Nanobody mutants against the UPF0235 protein CMH53_03495

The target is UPF0235 protein CMH53_03495 from a Myxococcales bacterium.

Target sequence: MDLNDQWACVRPSAEGVVVSIRLQPNARRSGVKGFWQQSIRIAVGAPPIEGRANTALLSWLSTQLDVPKNEIRWVRGQHSRDKRLWLPISQRVFIERIRSLLGS

Starting nanobody, numbered sequentially along the chain: EVQLVESGGGLVQTGGSLRLSCTASGSSFRLYNMGWYRQVPGTQYELVAGIFYDGETIYEDSVKGRFTISRDNAKNTLYLQMNSLKPEDTGMYYCAGNRRKSPKYSWGQGTQVTVSS

Co-folded model of the target and the binder:
């Protein structure tokens, strides 16, 4: 495995991107926690009841990336902490927003 | 970029213990997510354990209860305490990490762990 692929967590797909996410529920604060094994680690404050954590993740992504929640698509991982989502933004926009969020 | 140097590997019998250390050069170690990875030659790297900059940990299922990852930010050092070792734990162990704001990983050179039956 080559962990030097610096943005392996986001790949262009169709007219948007597929993003690989490691979800951390029940966190003190929601936020981007860092990069992990070809994924971006995202924490949400919601309990580890899968439906609630998923809802919190989609709402948080919608707010932070300025994307309508109903335009975010599940690719896989609705029942796993290892998630893959499709978002209607460019890879460059995603990268810029994640960098900003890591800086705050 | 941080430089990482592992130590503490060696030959040990089944059931034995080892403690791996990884020393980081640089003043920003506390901002790194860190992990231990292992590889048997000819196979893919496997995450063994991780510790995030905020102290939260993650373990591969096969090592839970046997291995403990920890860090000492004052000494720029990452540790892996390995107990109840099994032959399947044999491999080259690498220290690796990234600044939380960067996807770019830094890797050590590895330390060999060999568990004999």
């Amino acid at each position: 495995m080559d962990l030097n692929d610096q943005w392996a967590c986001v790949r262009p797909s169709a007219e948007g991107v597929v993003v690989s996410i490691r979800l951390q529920p029940n966190a003190r604060r929601s936020g981007v926690k860092g990069f992990w094994q070809q994924s971006i680690r995202i924490a949400v404050g919601a309990p580890p009841i899968e439906g609630r954590a998923n809802t919190a993740l989609l709402s948080w992504l919608s707010t932070q990336l300025d994307v309508p929640k109903n335009e975010i698509r599940w690719v896989r991982g609705q029942h796993s902490r290892d998630k893959r989502l499709w978002l209607p933004i460019s890879q460059r926009v995603f990268i810029e927003r994640i960098r900003s969020l890591l800086g705050s | 970029e941080v430089q990482l140097v592992e130590s503490g590997g060696g030959l040990v019998q089944t059931g034995g213990s080892l403690r791996l250390s990884c020393t980081a050069s640089g003043s920003s170690f506390r901002l790194y997510n860190m992990g231990w990875y292992r590889q048997v030659p000819g196979t893919q790297y496997e995450l063994v354990a991780g510790i995030f900059y905020d102290g939260e940990t993650i373990y591969e299922d096969s090592v839970k209860g046997r291995f403990t990852i920890s860090r000492d930010n004052a000494k720029n050092t990452l540790y892996l305490q390995m107990n109840s070792l099994k032959p399947e734990d044999t491999g080259m162990y690498y220290c690796a990490g990234n600044r939380r704001k960067s996807p770019k990983y830094s890797w050590g050179q590895g330390t060999q762990v060999t568990v004999s039956s």

Everything said here about structures and binding, outcomes included, comes from computational prediction and not from measurement.

1. The first mutant carried Asn33→Tyr, in CDR1 of the binder. It ranked worse than the starting design, which stayed the running best. The binder's Asn33 had made only light contact with the target's Lys33, Gly34 and Phe35. The new tyrosine was not placed with confidence, so its contacts cannot be described. A likely reason is size: a bulky ring replaced a small polar side chain where the two chains already met.

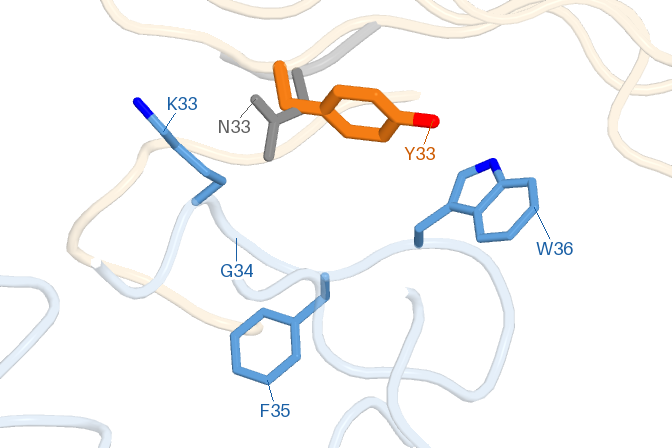
Close-up of Asn33→Tyr, with the old side chain in gray, the new one in orange and target residues Lys33, Gly34, Phe35 and Trp36 in blue. These views use one predicted model apiece and draw its polar contacts as dashes; the text goes by what most predictions agree on, which may be fewer bonds.

2. The next mutant carried Gly50→Pro, at the start of CDR2. Predicted affinity fell, and the starting design was kept. Gly50 had lightly touched the target's Trp36, and the proline that replaced it had no reliable modelled position. Glycine has no side chain and a flexible backbone, whereas proline is bulkier and rigid, so either difference may have cost the fit.

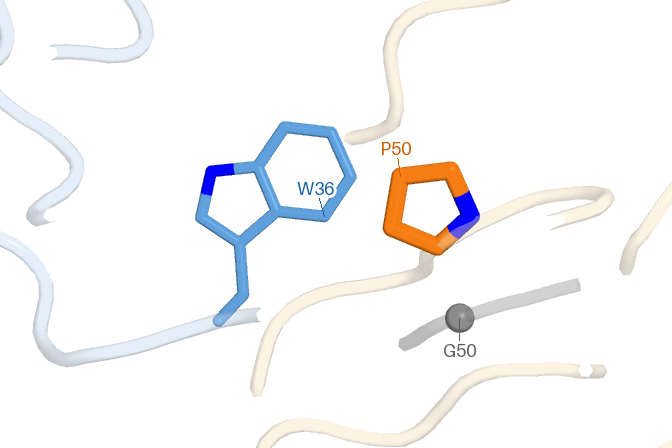
Close-up of Gly50→Pro beside target residue Trp36.

3. This mutant combined Gly50→Phe in CDR2 with Pro103→Gly in CDR3. The pair was predicted to impair binding, and the running best did not change. Pro103 had been in close contact with the target's Gln6, Trp7 and Phe35, while Gly50 only grazed Trp36. Neither new residue was modelled with confidence. Glycine probably gave up the nonpolar surface that proline had offered, but phenylalanine came in at the same time, so the loss cannot be assigned to either substitution.

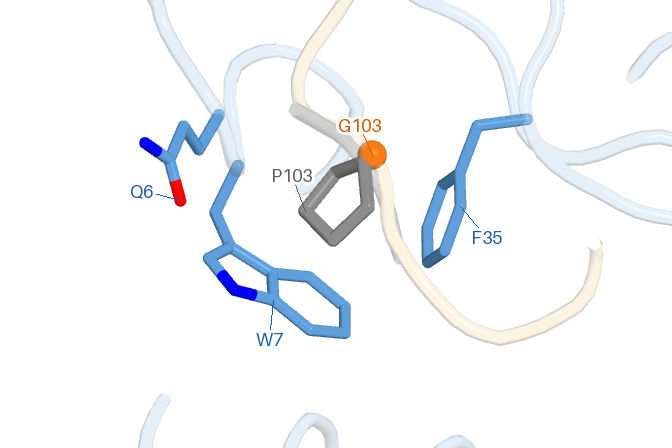
Close-up of Pro103→Gly, laid onto the earlier design's pose, with target residues Gln6, Trp7 and Phe35.

4. Two acids entered CDR3 together: Asn98→Asp and Arg100→Asp. The mutant scored below the running best and was dropped. Asn98 had lightly touched the target's Phe35, and the side chain of Arg100 had hydrogen-bonded to the backbone of the target's Leu102. Neither aspartate had a dependable modelled contact. Aspartate is much shorter than arginine and may not have reached as far, though the share of each substitution remains unknown.

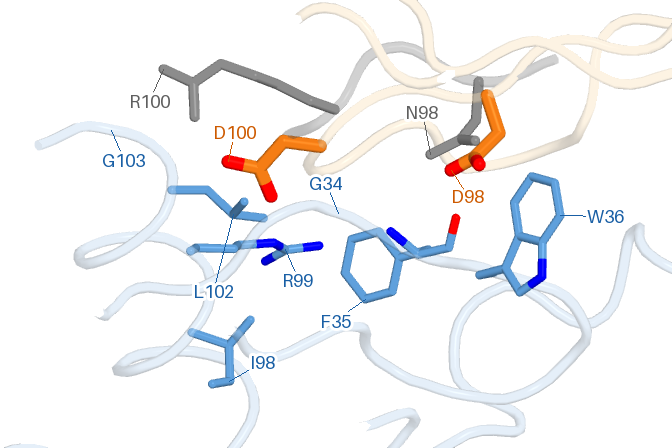
Close-up of Arg100→Asp and Asn98→Asp, laid onto the earlier design's pose, with target residues Gly34, Phe35, Trp36, Ile98, Arg99, Leu102 and Gly103.

5. Lys101→Val, also in CDR3, was tried alone. Predicted binding was about the same, so the starting design stayed in place. Lys101 had packed against the target's Gly103; valine made only slight contact with Phe35 and Leu102. Swapping a long charged side chain for a short nonpolar one had little predicted effect, which suggests that the lysine's charge was not doing essential work.

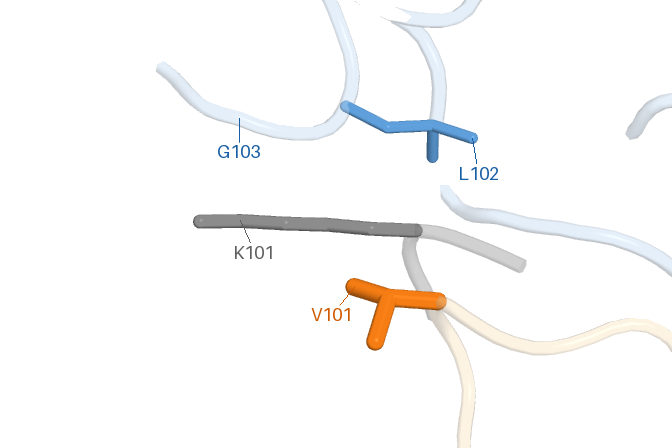
Close-up of Lys101→Val with target residues Leu102 and Gly103.

6. The same position then received Lys101→Arg. This mutant ranked worse, and the running best was unchanged. The lysine's packing on the target's Gly103 was not replaced by any contact that could be modelled confidently. Since arginine keeps the positive charge, loss of charge cannot be the cause; its larger head group may have fitted less well.

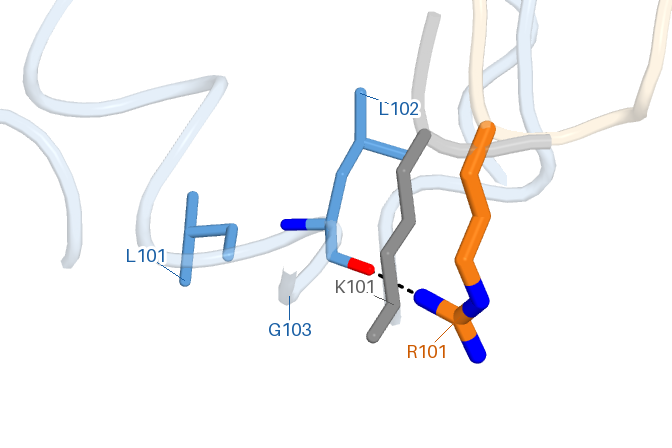
Close-up of Lys101→Arg with target residues Leu101, Leu102 and Gly103.

7. Gly50→Tyr returned to the start of CDR2. Predicted binding was weaker, and the substitution was not carried forward. As before, the glycine had only brushed the target's Trp36, and the tyrosine's position was uncertain. An aromatic partner for a tryptophan sounds attractive, but there was probably too little room for a large side chain here.

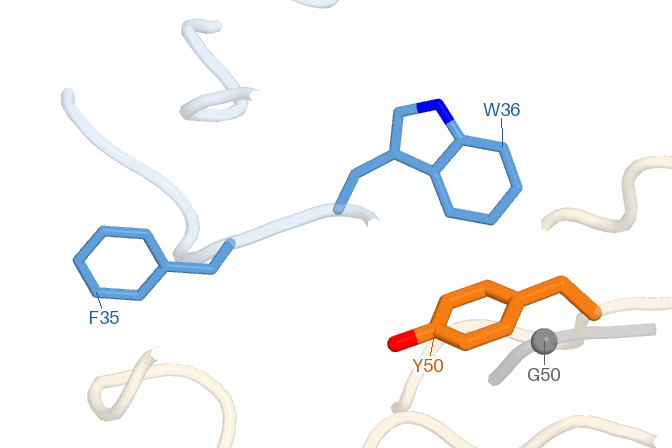
Close-up of Gly50→Tyr with target residues Phe35 and Trp36.

8. Two neighbours in CDR2 changed together: Phe52→Tyr and Tyr53→Met. The mutant scored below the running best, which was retained. Phe52 had packed on the target's Trp36 and Arg41, and Tyr53 had made slight contact with Lys33. Neither replacement was confidently placed. Tyrosine adds a polar hydroxyl to the phenylalanine ring, which may have suited this packed site poorly, but the methionine could equally have been responsible.

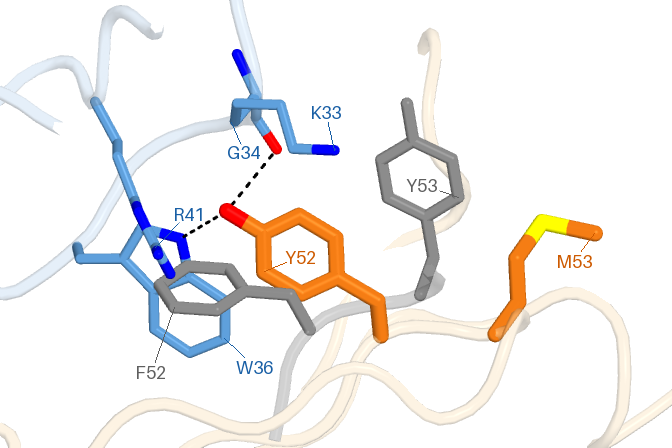
Close-up of Phe52→Tyr and Tyr53→Met with target residues Lys33, Gly34, Trp36 and Arg41.

9. Asp54→Gly removed an acidic side chain from CDR2. Predicted affinity fell, and the running best stood. Asp54 had formed a salt bridge with the target's Lys33. Glycine has no side chain and so cannot form one; losing a negative charge near a basic residue is the simplest explanation.

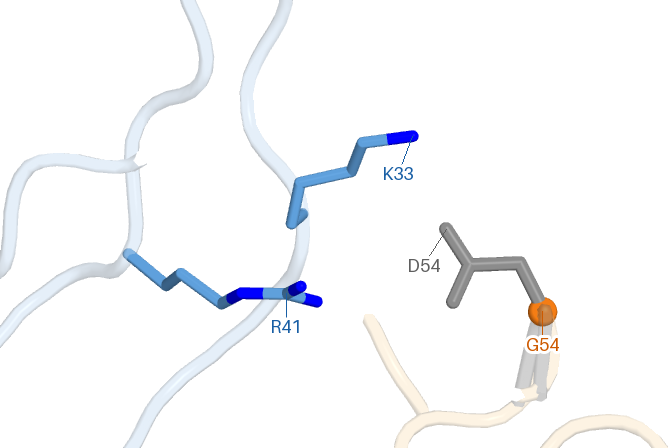
Close-up of Asp54→Gly, laid onto the earlier design's pose, with target residues Lys33 and Arg41.

10. Tyr53→Pro tested the neighbouring CDR2 position by itself. It was predicted to impair binding and was set aside. Tyr53 had only lightly touched the target's Lys33, so the lost contact explains little. Proline's rigidity may have disturbed the loop, but its modelled position was too uncertain to show this.

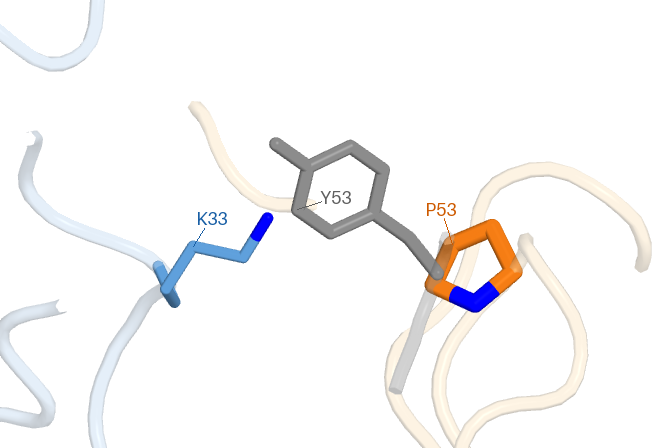
Close-up of Tyr53→Pro with target residue Lys33.

11. This mutant paired Arg100→Tyr with Pro103→Ile, both in CDR3. Predicted binding was stronger, and the double mutant became the running best. The arginine's side-chain hydrogen bond to the backbone of the target's Leu102 gave way to a backbone-to-backbone hydrogen bond between Tyr100 and Phe35. Ile103 packed on the target's Asn4, Asp5, Gln6 and Phe35, where proline had met Gln6, Trp7 and Phe35. The binder's Tyr37 also gained a hydrogen bond to Gln37, while the salt bridge from Asp54 to Lys33 disappeared. Isoleucine's larger nonpolar side chain may have helped, but the two substitutions were not separated.

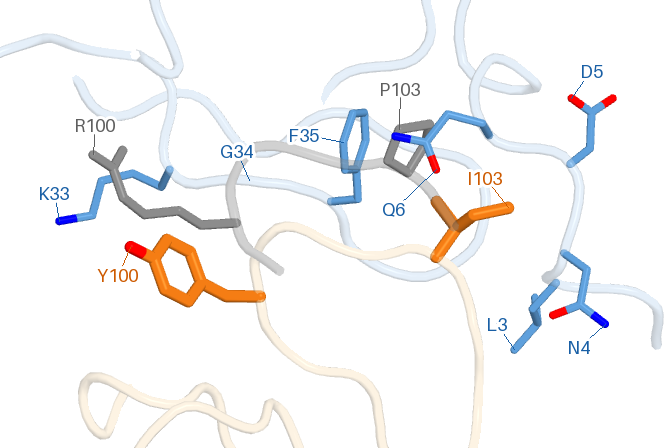
Close-up of Pro103→Ile and Arg100→Tyr with target residues Leu3, Asn4, Asp5, Gln6, Lys33, Gly34 and Phe35.

12. Ile58→Phe enlarged a nonpolar side chain at the end of CDR2. The mutant ranked level with the running best and did not replace it. Ile58 had lightly touched the target's Arg22 and Trp36; phenylalanine packed more fully on Trp36, and the salt bridge between the binder's Asp54 and Lys33 returned. These apparent gains brought no predicted improvement, and the contacts do not show why.

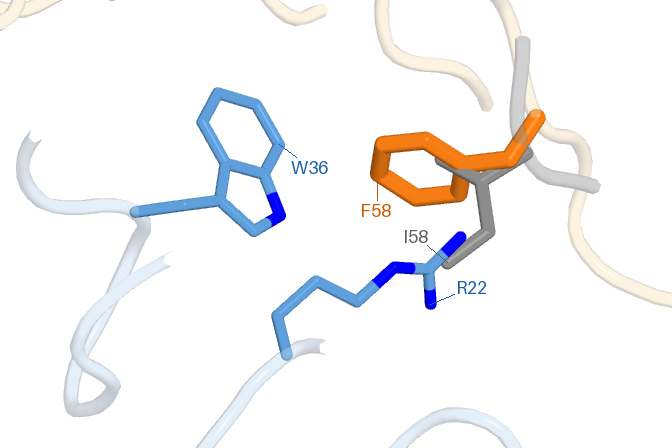
Close-up of Ile58→Phe with target residues Arg22 and Trp36.

13. Phe52→Leu replaced an aromatic side chain in CDR2 with a smaller nonpolar one. It was predicted to improve binding and was carried forward. Leucine kept the packing on the target's Trp36 and Arg41. Elsewhere in the binder, Tyr37 came to pack on Leu3, and the backbone of Tyr105 hydrogen-bonded to Asn4. The smaller side chain may have let the chains settle together better without giving up nonpolar contact.

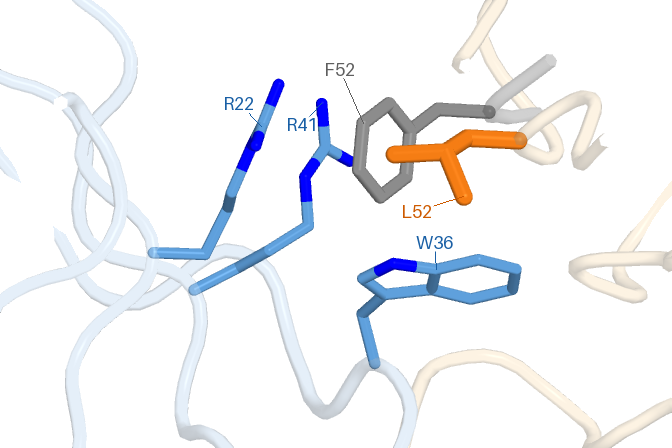
Close-up of Phe52→Leu with target residues Arg22, Trp36 and Arg41.

14. Leu52→Ile in CDR2 was combined with Tyr100→Gln in CDR3. Predicted binding was far weaker, and the running best was kept. Leu52 had packed on the target's Trp36 and Arg41, and Tyr100 had shared a backbone-to-backbone hydrogen bond with Phe35. Neither new residue was confidently placed. Isoleucine is branched closer to the backbone than leucine, and glutamine lacks tyrosine's ring; either change might matter, and nothing here tells them apart.

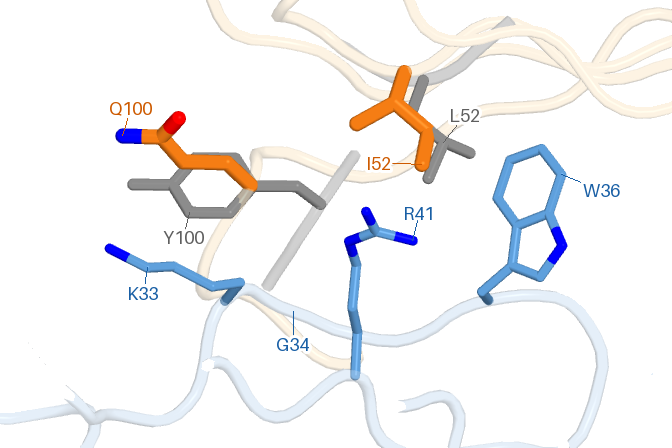
Close-up of Leu52→Ile and Tyr100→Gln with target residues Lys33, Gly34, Trp36 and Arg41.

15. Tyr105→Glu exchanged an aromatic residue in CDR3 for an acid. The mutant ranked better and became the running best. On paper it lost a good deal: Tyr105 had packed on the target's Leu3 and Gln37 and hydrogen-bonded to Asn4 and to the backbone of Gln37, whereas Glu105 only skimmed Gln37 and Gln38. The binder's Tyr37 no longer packed on Leu3, and Glu56 lost a salt bridge with Arg81. In return, the backbones of the binder's Lys101 and Ile103 both hydrogen-bonded to Gln6, and Lys101 packed on Leu102, though its side-chain bond to that residue's backbone was lost. The rearranged loop may have compensated, but the contacts alone do not settle the matter.

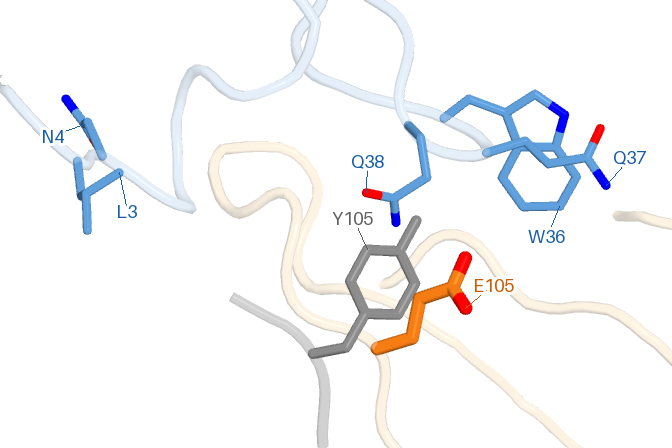
Close-up of Tyr105→Glu with target residues Leu3, Asn4, Trp36, Gln37 and Gln38.

16. Ile103→Trp put a large aromatic side chain in the middle of CDR3. Predicted affinity fell by a large margin, and the substitution was rejected. Ile103 had packed on the target's Gln6, Cys9, Phe35 and Gln38, with backbone hydrogen bonds to Gln6 and Gln38. Tryptophan still packed on Gln6, Trp7 and Phe35, but those backbone bonds were gone, as was the one from Lys101 to Gln6. Its bulk probably pushed the loop out of its favourable arrangement.

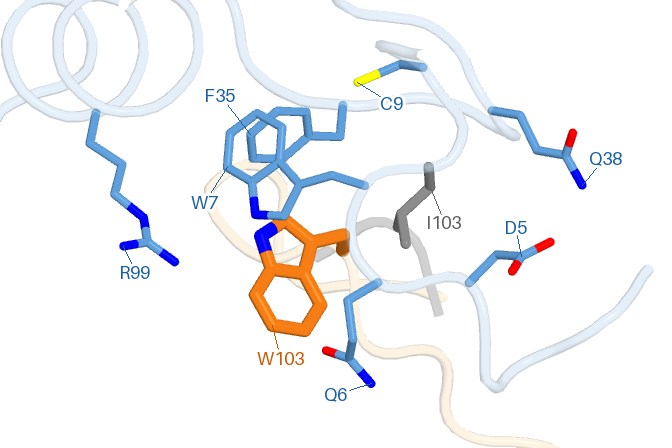
Close-up of Ile103→Trp with target residues Asp5, Gln6, Trp7, Cys9, Phe35, Gln38 and Arg99.

17. Lys101→Ile revisited a CDR3 position in the new context. Predicted binding was essentially unchanged, so the running best remained. Isoleucine kept the backbone hydrogen bond to the target's Gln6 and the packing on Leu102, losing only the lysine side chain's bond to the backbone of Gly103. The binder's Glu56 regained its salt bridge with Arg81. With most local contacts preserved, a neutral result is unsurprising.

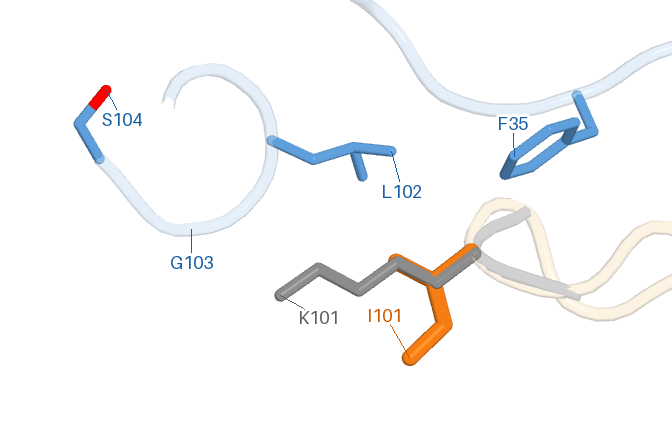
Close-up of Lys101→Ile with target residues Phe35, Leu102, Gly103 and Ser104.

18. Ile58→Glu placed an acid at the end of CDR2. It scored above the running best and replaced it. Ile58 had packed on the target's Trp36. Glu58 kept that packing and added a hydrogen bond to Trp36 and a salt bridge with Arg22. The binder's Leu47 also packed on Gln37, although Glu56 lost its salt bridge with Arg41. Opposite charge is the likely advantage: glutamate can pair with Arg22, which isoleucine cannot.

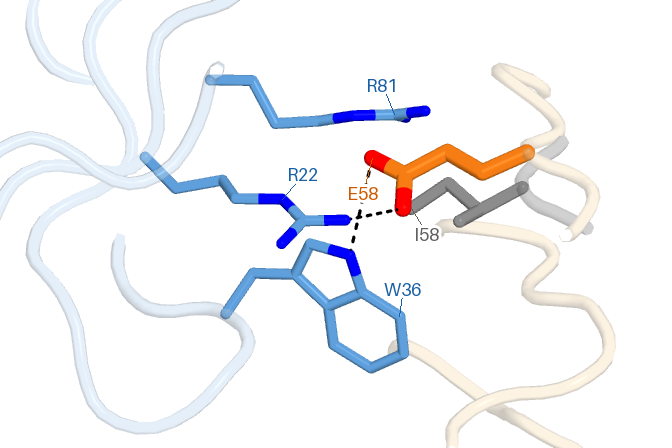
Close-up of Ile58→Glu with target residues Arg22, Trp36 and Arg81.

The overall best was this last mutant, which carried Phe52→Leu, Ile58→Glu, Arg100→Tyr, Pro103→Ile and Tyr105→Glu. It ranked far better than the starting design.

Final nanobody sequence: EVQLVESGGGLVQTGGSLRLSCTASGSSFRLYNMGWYRQVPGTQYELVAGILYDGETEYEDSVKGRFTISRDNAKNTLYLQMNSLKPEDTGMYYCAGNRYKSIKESWGQGTQVTVSS

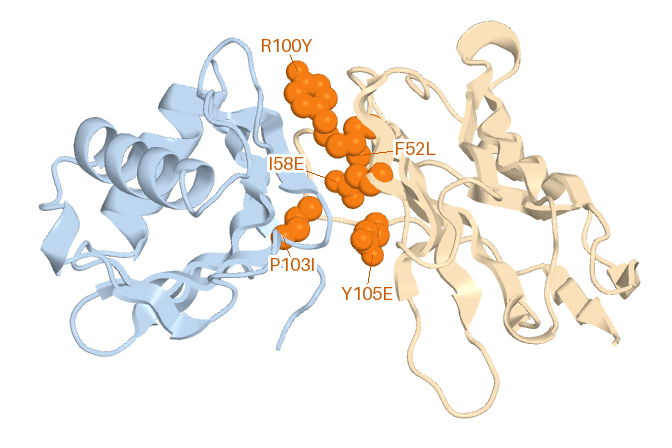
The whole final complex, with the target in pale blue, the binder in pale orange and the side chains that differ from the start as orange spheres.

What this target wants from a binder

The predictions favor a binder that covers the target's Trp36 with compact nonpolar side chains, meets the surrounding basic residues with acids, and lays CDR3 along Phe35 and Gln6. In CDR2, leucine at position 52 suited Trp36 and Arg41 better than phenylalanine. Tyrosine and isoleucine there appeared only in losing pairs, so the case against them is weaker. Position 58 favored glutamate, which reached both Arg22 and Trp36; added aromatic bulk there was merely neutral. Asp54 is worth keeping: removing it hurt, and in the final model it pairs with Arg41 instead of Lys33.

In CDR3, isoleucine at position 103 packs among Gln6, Cys9, Phe35 and Gln38 while its backbone bonds to Gln6 and Gln38. Tryptophan was much worse there, and glycine failed only in company. Tyrosine at position 100 looks useful, but it was never tested alone. Position 101 tolerated lysine, valine and isoleucine but not arginine, so it seems to need modest bulk more than charge. Glutamate is favored at position 105 for reasons the contacts leave open.

Some positions are best left alone. Gly50 tolerated neither proline nor tyrosine, and phenylalanine fared no better within a pair. Asn33 should stay small and polar: in the final model its side chain bonds to the backbone of Phe35. Asn98 does the same, though its replacement was tested only alongside another. Proline at position 53 is also best avoided.